# Fitting a helical minibinder to a DUF3303 protein

A phenylalanine sits in a loop of the target, a DUF3303 domain-containing protein from Rhodospirillales, at a site that mixes greasy side chains with acidic ones. The binder is a helical miniprotein of 79 residues. Nothing here is measured in a lab: the structures are predicted, and every effect is judged by a computed score for the interface.

Target sequence: MKNYIATHSFFSEKLKADCFEAIGSMSEGEIASSMTGERAICQMTWHDGGIGMEMVCWWKAESPDAIIDQLGDMNSFFTTESKELDQTIDFNAMRG

Starting binder: SRQEQAQAARAEAALQAFKRELKENKGLSPKGRRFAKFLIRVLDELQRVRAGSSSRRQRQKLLKAEQIVIRRLRQIFSQ

Predicted structure:
Amino acid sequence: MKNYIATHSFFSEKLKADCFEAIGSMSEGEIASSMTGERAICQMTWHDGGIGMEMVCWWKAESPDAIIDQLGDMNSFFTTESKELDQTIDFNAMRG
Amino acid sequence: SRQEQAQAARAEAALQAFKRELKENKGLSPKGRRFAKFLIRVLDELQRVRAGSSSRRQRQKLLKAEQIVIRRLRQIFSQ
């Protein structure tokens, strides 16, 4: 598994609202399961409370295509561009 | 391209067919009907965005997104 930063760009404001409506109808367990697969596992998602047109995710995945495959139906709301990152600095681990 | 135009025409026809089926299909559960209404809204918006797009790359991504929604709608109406 490699580390990826994925940027999701919504197709429109209305599709952004539709996406959050769909997610809001899911339990926490359903959301976590939809973001967890054999080839791609979402670690964190950051967004600005729905103000902007982008969400940023950290994935551990085999490839960018594995991320797209795991997203499934979510691909109807946004495009995804992924960048592999080789290095990680974990400041929480450094704090003592 | 001619392939893109054909794909777009089929997707547009599918949306109109789903709108008719929603009105005519008396066998859907209330939950299935709500979900179908939601997906028809999503499909309609995807087509609106695609019609306004000047980017071939973006139009291709939108057509793929439309196929995802069309597949799900077919599943709902076949149940």

That phenylalanine is the target's F11. Binder helix 2 lies along the target helix bearing K14, L15, D18, E21 and A22, and also reaches F77. Binder helix 3 runs past the target's F11, D73, N75, S76, T79 and E81. Each step makes one replacement in the incumbent, the best binder so far, and is compared with it.

## Helix 3 beside the target's D73 and S76

What happens when the binder goes from R to E at position 72? The variant is far inferior by the score. R72, on helix 3, forms a salt bridge with the target's D73. Glutamate puts a negative charge beside that aspartate, probably turning attraction into repulsion. The starting design remains the incumbent.

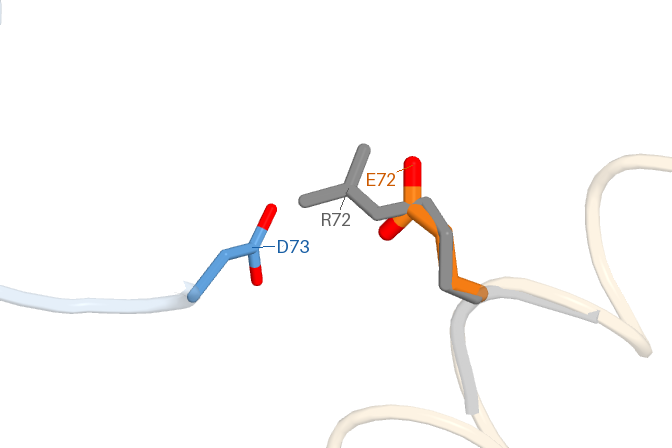
R to E at position 72 beside target D73, with the old side chain gray, the new one orange and the target's residues blue. Dashes in these pictures mark polar contacts in a single prediction; the discussion ignores those that don't recur across predictions.

How does V to Y at position 69 fare? It gives a much poorer predicted binder and is dropped. V69, on helix 3, only grazes the target's S76. With tyrosine the model cannot place the binder reliably. The large ring may not fit, but there are no dependable contacts to confirm this.

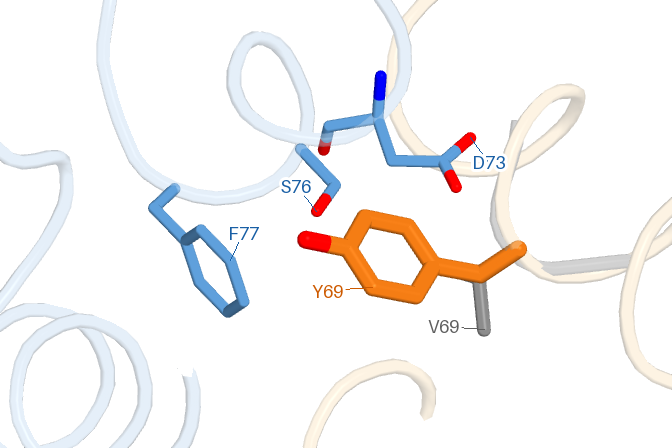
V to Y at position 69, laid onto the earlier pose, with target D73, S76 and F77.

## Helix 2 along the target's K14 to A22

What does R to K at position 41 do? The result is inferior by the score, so arginine stays. From helix 2, R41 makes salt bridges to the target's D18 and E21, whereas lysine holds no lasting contact. Both are positive, which suggests that arginine's longer reach and broad, forked tip are what let it engage the two acids.

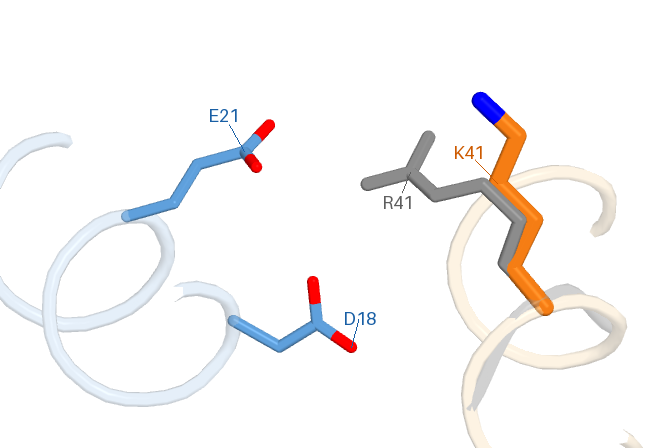
R to K at position 41, with target D18 and E21.

And F to L at position 38? This is a poorer predicted binder, and the incumbent stands. F38, on helix 2, rests against the target's D18, E21, A22 and F77. Leucine keeps D18 and A22 but loses the other two. It is still hydrophobic, yet apparently too small to cover the same surface.

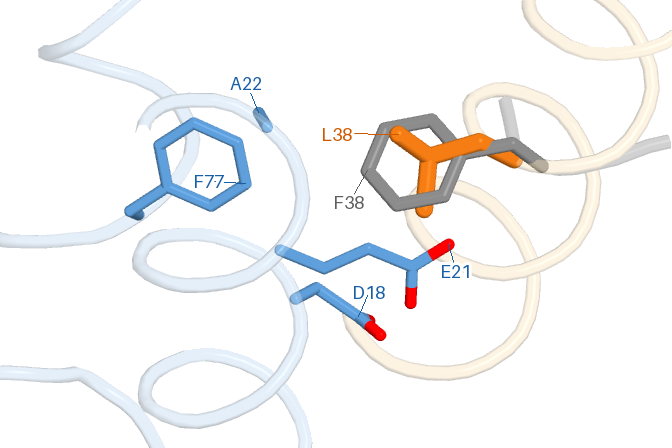
F to L at position 38, with target D18, E21, A22 and F77.

What about F to H at position 38? By the score it is far inferior, and it is discarded. Histidine merely brushes the target's D18 and F77. Nearby, binder R41 loses both salt bridges and V42 loses touch with D18. A smaller, polar ring seems unable to seat this stretch of helix as phenylalanine does.

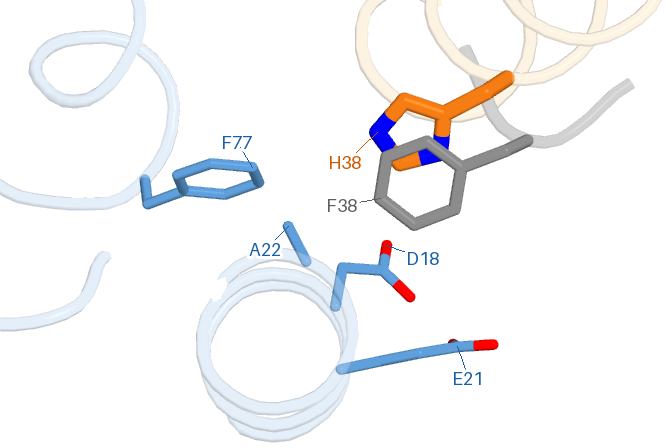
F to H at position 38, with target D18, E21, A22 and F77.

What follows from E to F at position 45? The variant is a far poorer predicted binder and is set aside. E45, on helix 2, hydrogen-bonds to the target's S12 and lies against K14 and L15. Phenylalanine leaves the binder's placement uncertain. Losing a flexible, acidic side chain beside the target's lysine is one plausible cause.

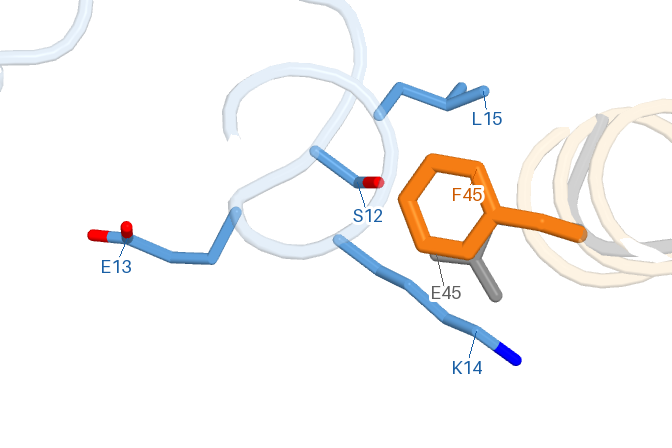
E to F at position 45, laid onto the earlier pose, with target S12, E13, K14 and L15.

## Helices 2 and 3 across the site

How does the design respond to K to D at position 61? It is superior by the score and becomes the incumbent, so D61 is carried forward. On helix 3, K61 touches the target's T79 and forms a salt bridge with E81. Aspartate gives up that bridge, keeps T79 and gains contact with F11. The shorter side chain may let the helix settle against F11, though the contacts do not fully explain why the trade pays.

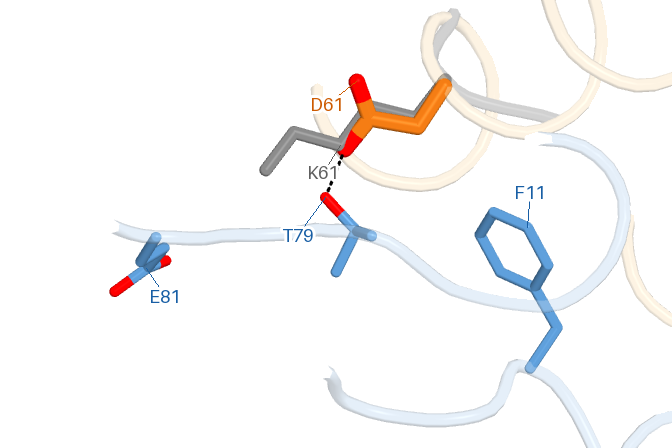
K to D at position 61, with target F11, T79 and E81.

With D61 in place, what comes of R to E at position 72? Again the variant is a much poorer predicted binder, and R72 stays. Glutamate now lies against the target's D73, but like charges still stand in for the salt bridge. Touching evidently does not make up for mismatched charge.

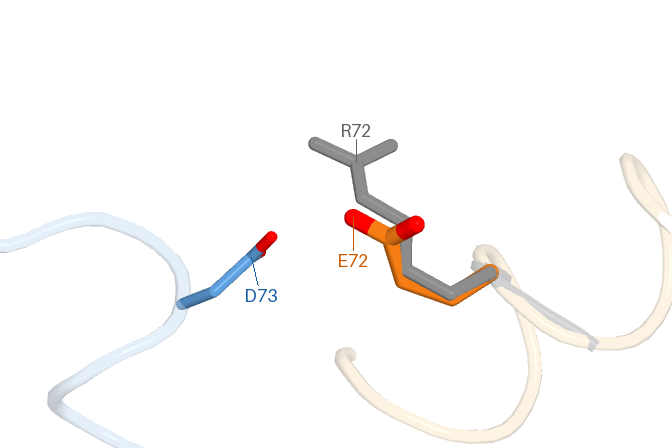
R to E at position 72, with target D73.

What is the effect of L to M at position 62? The score rates it inferior, so leucine is kept. Both side chains reach from helix 3 to the target's F11, and the contacts therefore do not explain the loss. Branched leucine may fit the ring more snugly than flexible methionine.

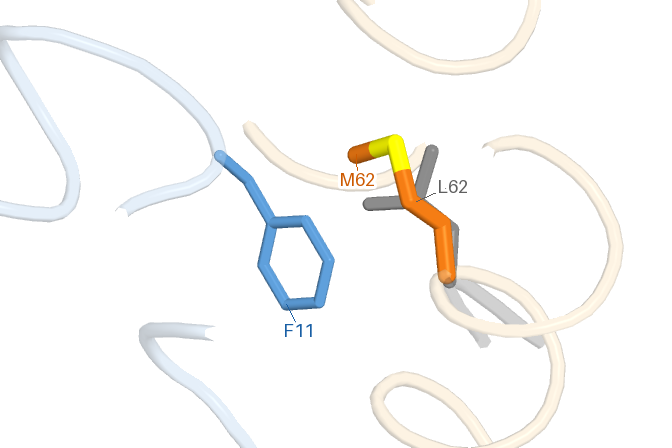
L to M at position 62, with target F11.

Where does V to A at position 42 lead? It yields a far poorer predicted binder and is not kept. V42, on helix 2, nestles against the target's L15, D18 and F77, while alanine only skims L15 and D18. Binder F38 also loses E21, although E45 gains packing against S12. Removing two methyl groups probably leaves a gap in the hydrophobic center of the interface.

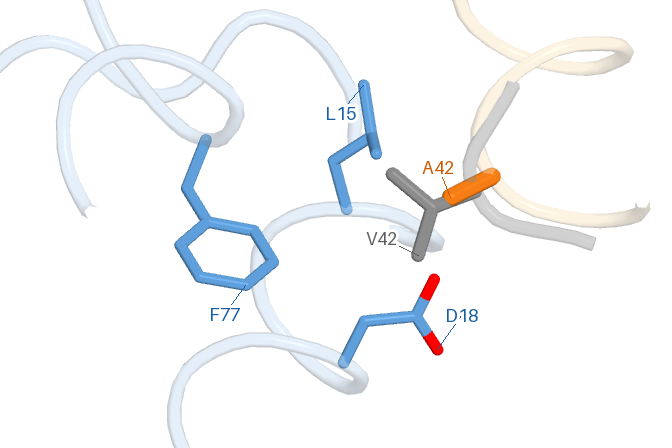
V to A at position 42, with target L15, D18 and F77.

How about R to H at position 72? This variant is far inferior by the score, and the incumbent holds. Histidine touches the target's D73 and hydrogen-bonds to it, but the salt bridge is gone and binder I68 loses its own contact with D73. Together with the glutamate results, this suggests a need for a long, positive side chain, which short and mostly neutral histidine cannot meet.

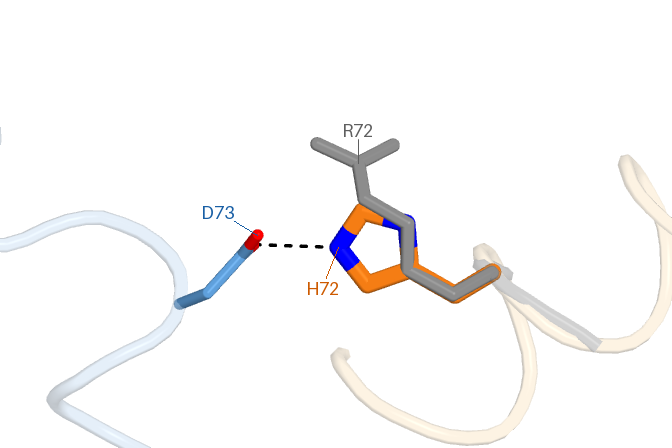
R to H at position 72, with target D73.

What does E to T at position 45 bring? A much poorer predicted binder results, so glutamate remains. The model finds no dependable arrangement to replace E45's contacts with the target's S12, K14 and L15. Threonine is polar, but it is short, uncharged and less suited to a helix, and any of these could matter.

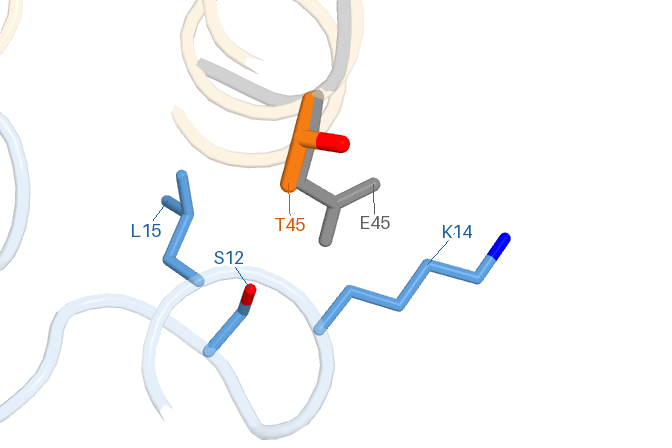
E to T at position 45, laid onto the earlier pose, with target S12, K14 and L15.

What if the replacement is L to S at position 62? It is inferior by the score and is dropped. Serine hardly reaches the target's F11, and binder I68 loses contact with D73. Since methionine also falls short, the ring seems to favor leucine's shape as well as its hydrophobic bulk.

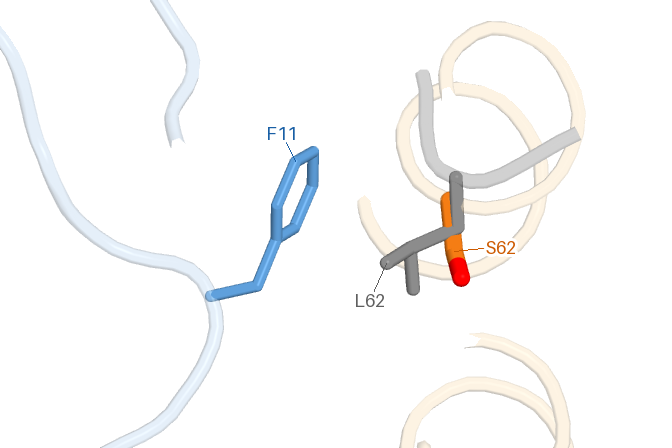
L to S at position 62, with target F11.

How does F to Y at position 38 turn out? The variant is a far poorer predicted binder, and F38 stays. In this incumbent F38 meets the target's D18, E21 and F77, while tyrosine makes only glancing contact with D18 and F77. Binder R41 loses its bridge to E21, and V42 loses L15 and D18. The added hydroxyl probably finds neither room nor a partner, and pushes the neighboring residues out of place.

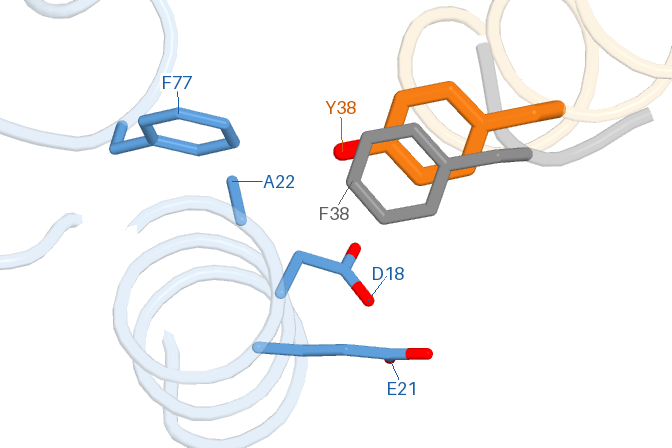
F to Y at position 38, with target D18, E21, A22 and F77.

## In and around the helix 2 and helix 3 contacts

What comes of R to E at position 48? The design is a better predicted binder and takes over as incumbent, carrying both E48 and D61. R48, on helix 2, scarcely meets the target's S12, whereas glutamate forms a salt bridge with K14. There are costs: binder V42 loses L15, and E45 loses its hydrogen bond to S12 and sits near the like-charged D18. Pairing with the lysine appears to outweigh them.

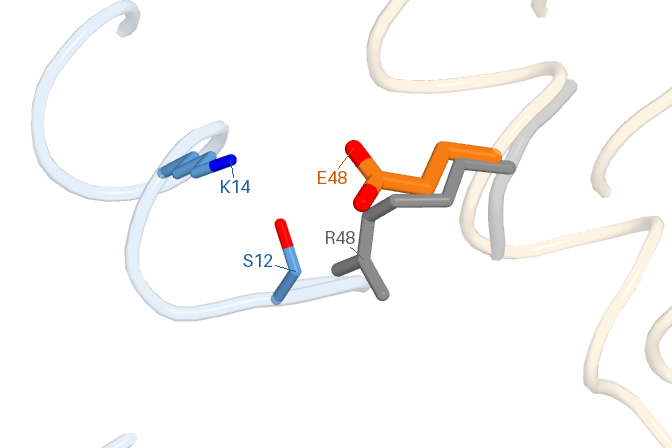
R to E at position 48, with target S12 and K14.

What does A to M at binder position 11 do? The two designs are about level by the score, so the incumbent keeps alanine. This position is on helix 1, and neither side chain makes a consistent contact with the target, which probably explains the indifference.

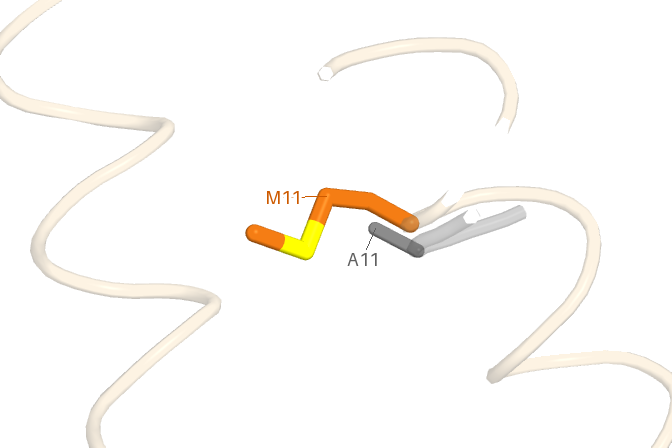
A to M at binder position 11, with no target residue close enough to draw.

And E to K at position 45? It is far inferior by the score and is discarded. The incumbent's E45 lies against the target's K14 and L15, close to D18. Lysine might seem a match for that aspartate, but it would also face K14, and the model no longer settles on a placement. Aromatic, short polar and positive replacements all do badly, suggesting that glutamate's combination of length and charge suits this spot.

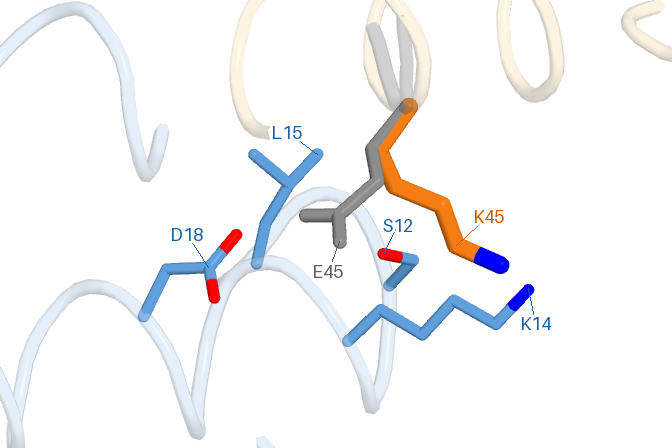
E to K at position 45, laid onto the earlier pose, with target S12, K14, L15 and D18.

What happens with F to R at position 38? The outcome is a much poorer predicted binder, and phenylalanine is retained. Of F38's target partners, D18, E21, A22 and F77, arginine keeps only A22 and bridges to neither acid. Binder V42 trades F77 for L15, E45 regains its S12 hydrogen bond and moves away from D18, and E48 loses its bridge to K14. Despite the acids around it, this position seems to need a flat, nonpolar ring.

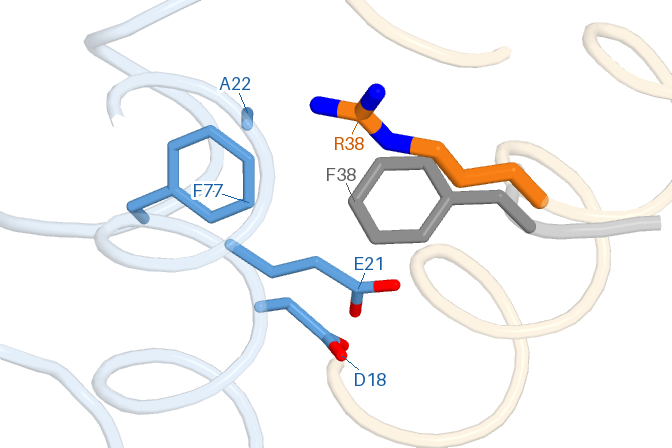
F to R at position 38, with target D18, E21, A22 and F77.

How does I to V at position 68 compare? It is a roughly equal predicted binder, and the incumbent keeps isoleucine. From helix 3, I68 touches the target's D73, N75 and S76, while valine reaches only D73. The two lost contacts apparently contribute little.

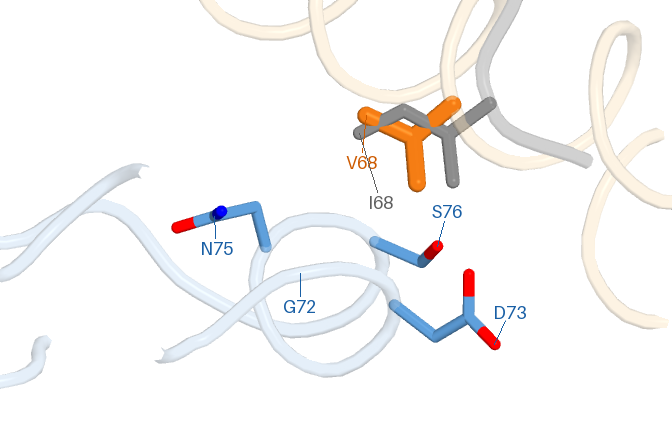
I to V at position 68, with target G72, D73, N75 and S76.

## What the target wants from a binder

The best design carries two replacements, K to D at position 61 and R to E at position 48. It is a better predicted binder than the start, and its interface is modelled with confidence.

Final binder: SRQEQAQAARAEAALQAFKRELKENKGLSPKGRRFAKFLIRVLDELQEVRAGSSSRRQRQDLLKAEQIVIRRLRQIFSQ

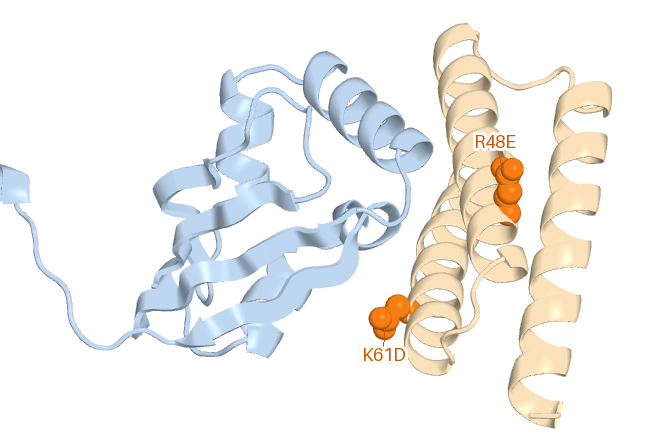
The whole final complex, with the target pale blue, the binder pale orange and the side chains that differ from the start as orange spheres.

The predictions favor a closely fitted hydrophobic center. The binder needs phenylalanine at 38, against the target's A22 and F77, valine's bulk at 42, and leucine at 62, against F11. Binder L46 and A65 also touch F11 but are untested.

Around that center, the predictions favor charges matched to their local partners: arginine at 41 for the target's D18 and E21, arginine at 72 for D73, and glutamate at 48 for K14. They also prefer glutamate at 45, beside K14 and L15, and aspartate over lysine at 61, even at the cost of a salt bridge. Position 68 accepts valine, and position 11, away from the interface, accepts methionine.

They argue against smaller or more polar residues at 38, 42 and 62, methionine at 62, lysine at 41, and tyrosine at 69. They also disfavor giving up the glutamate at 45, or facing the target's D73 with an acid or histidine at 72.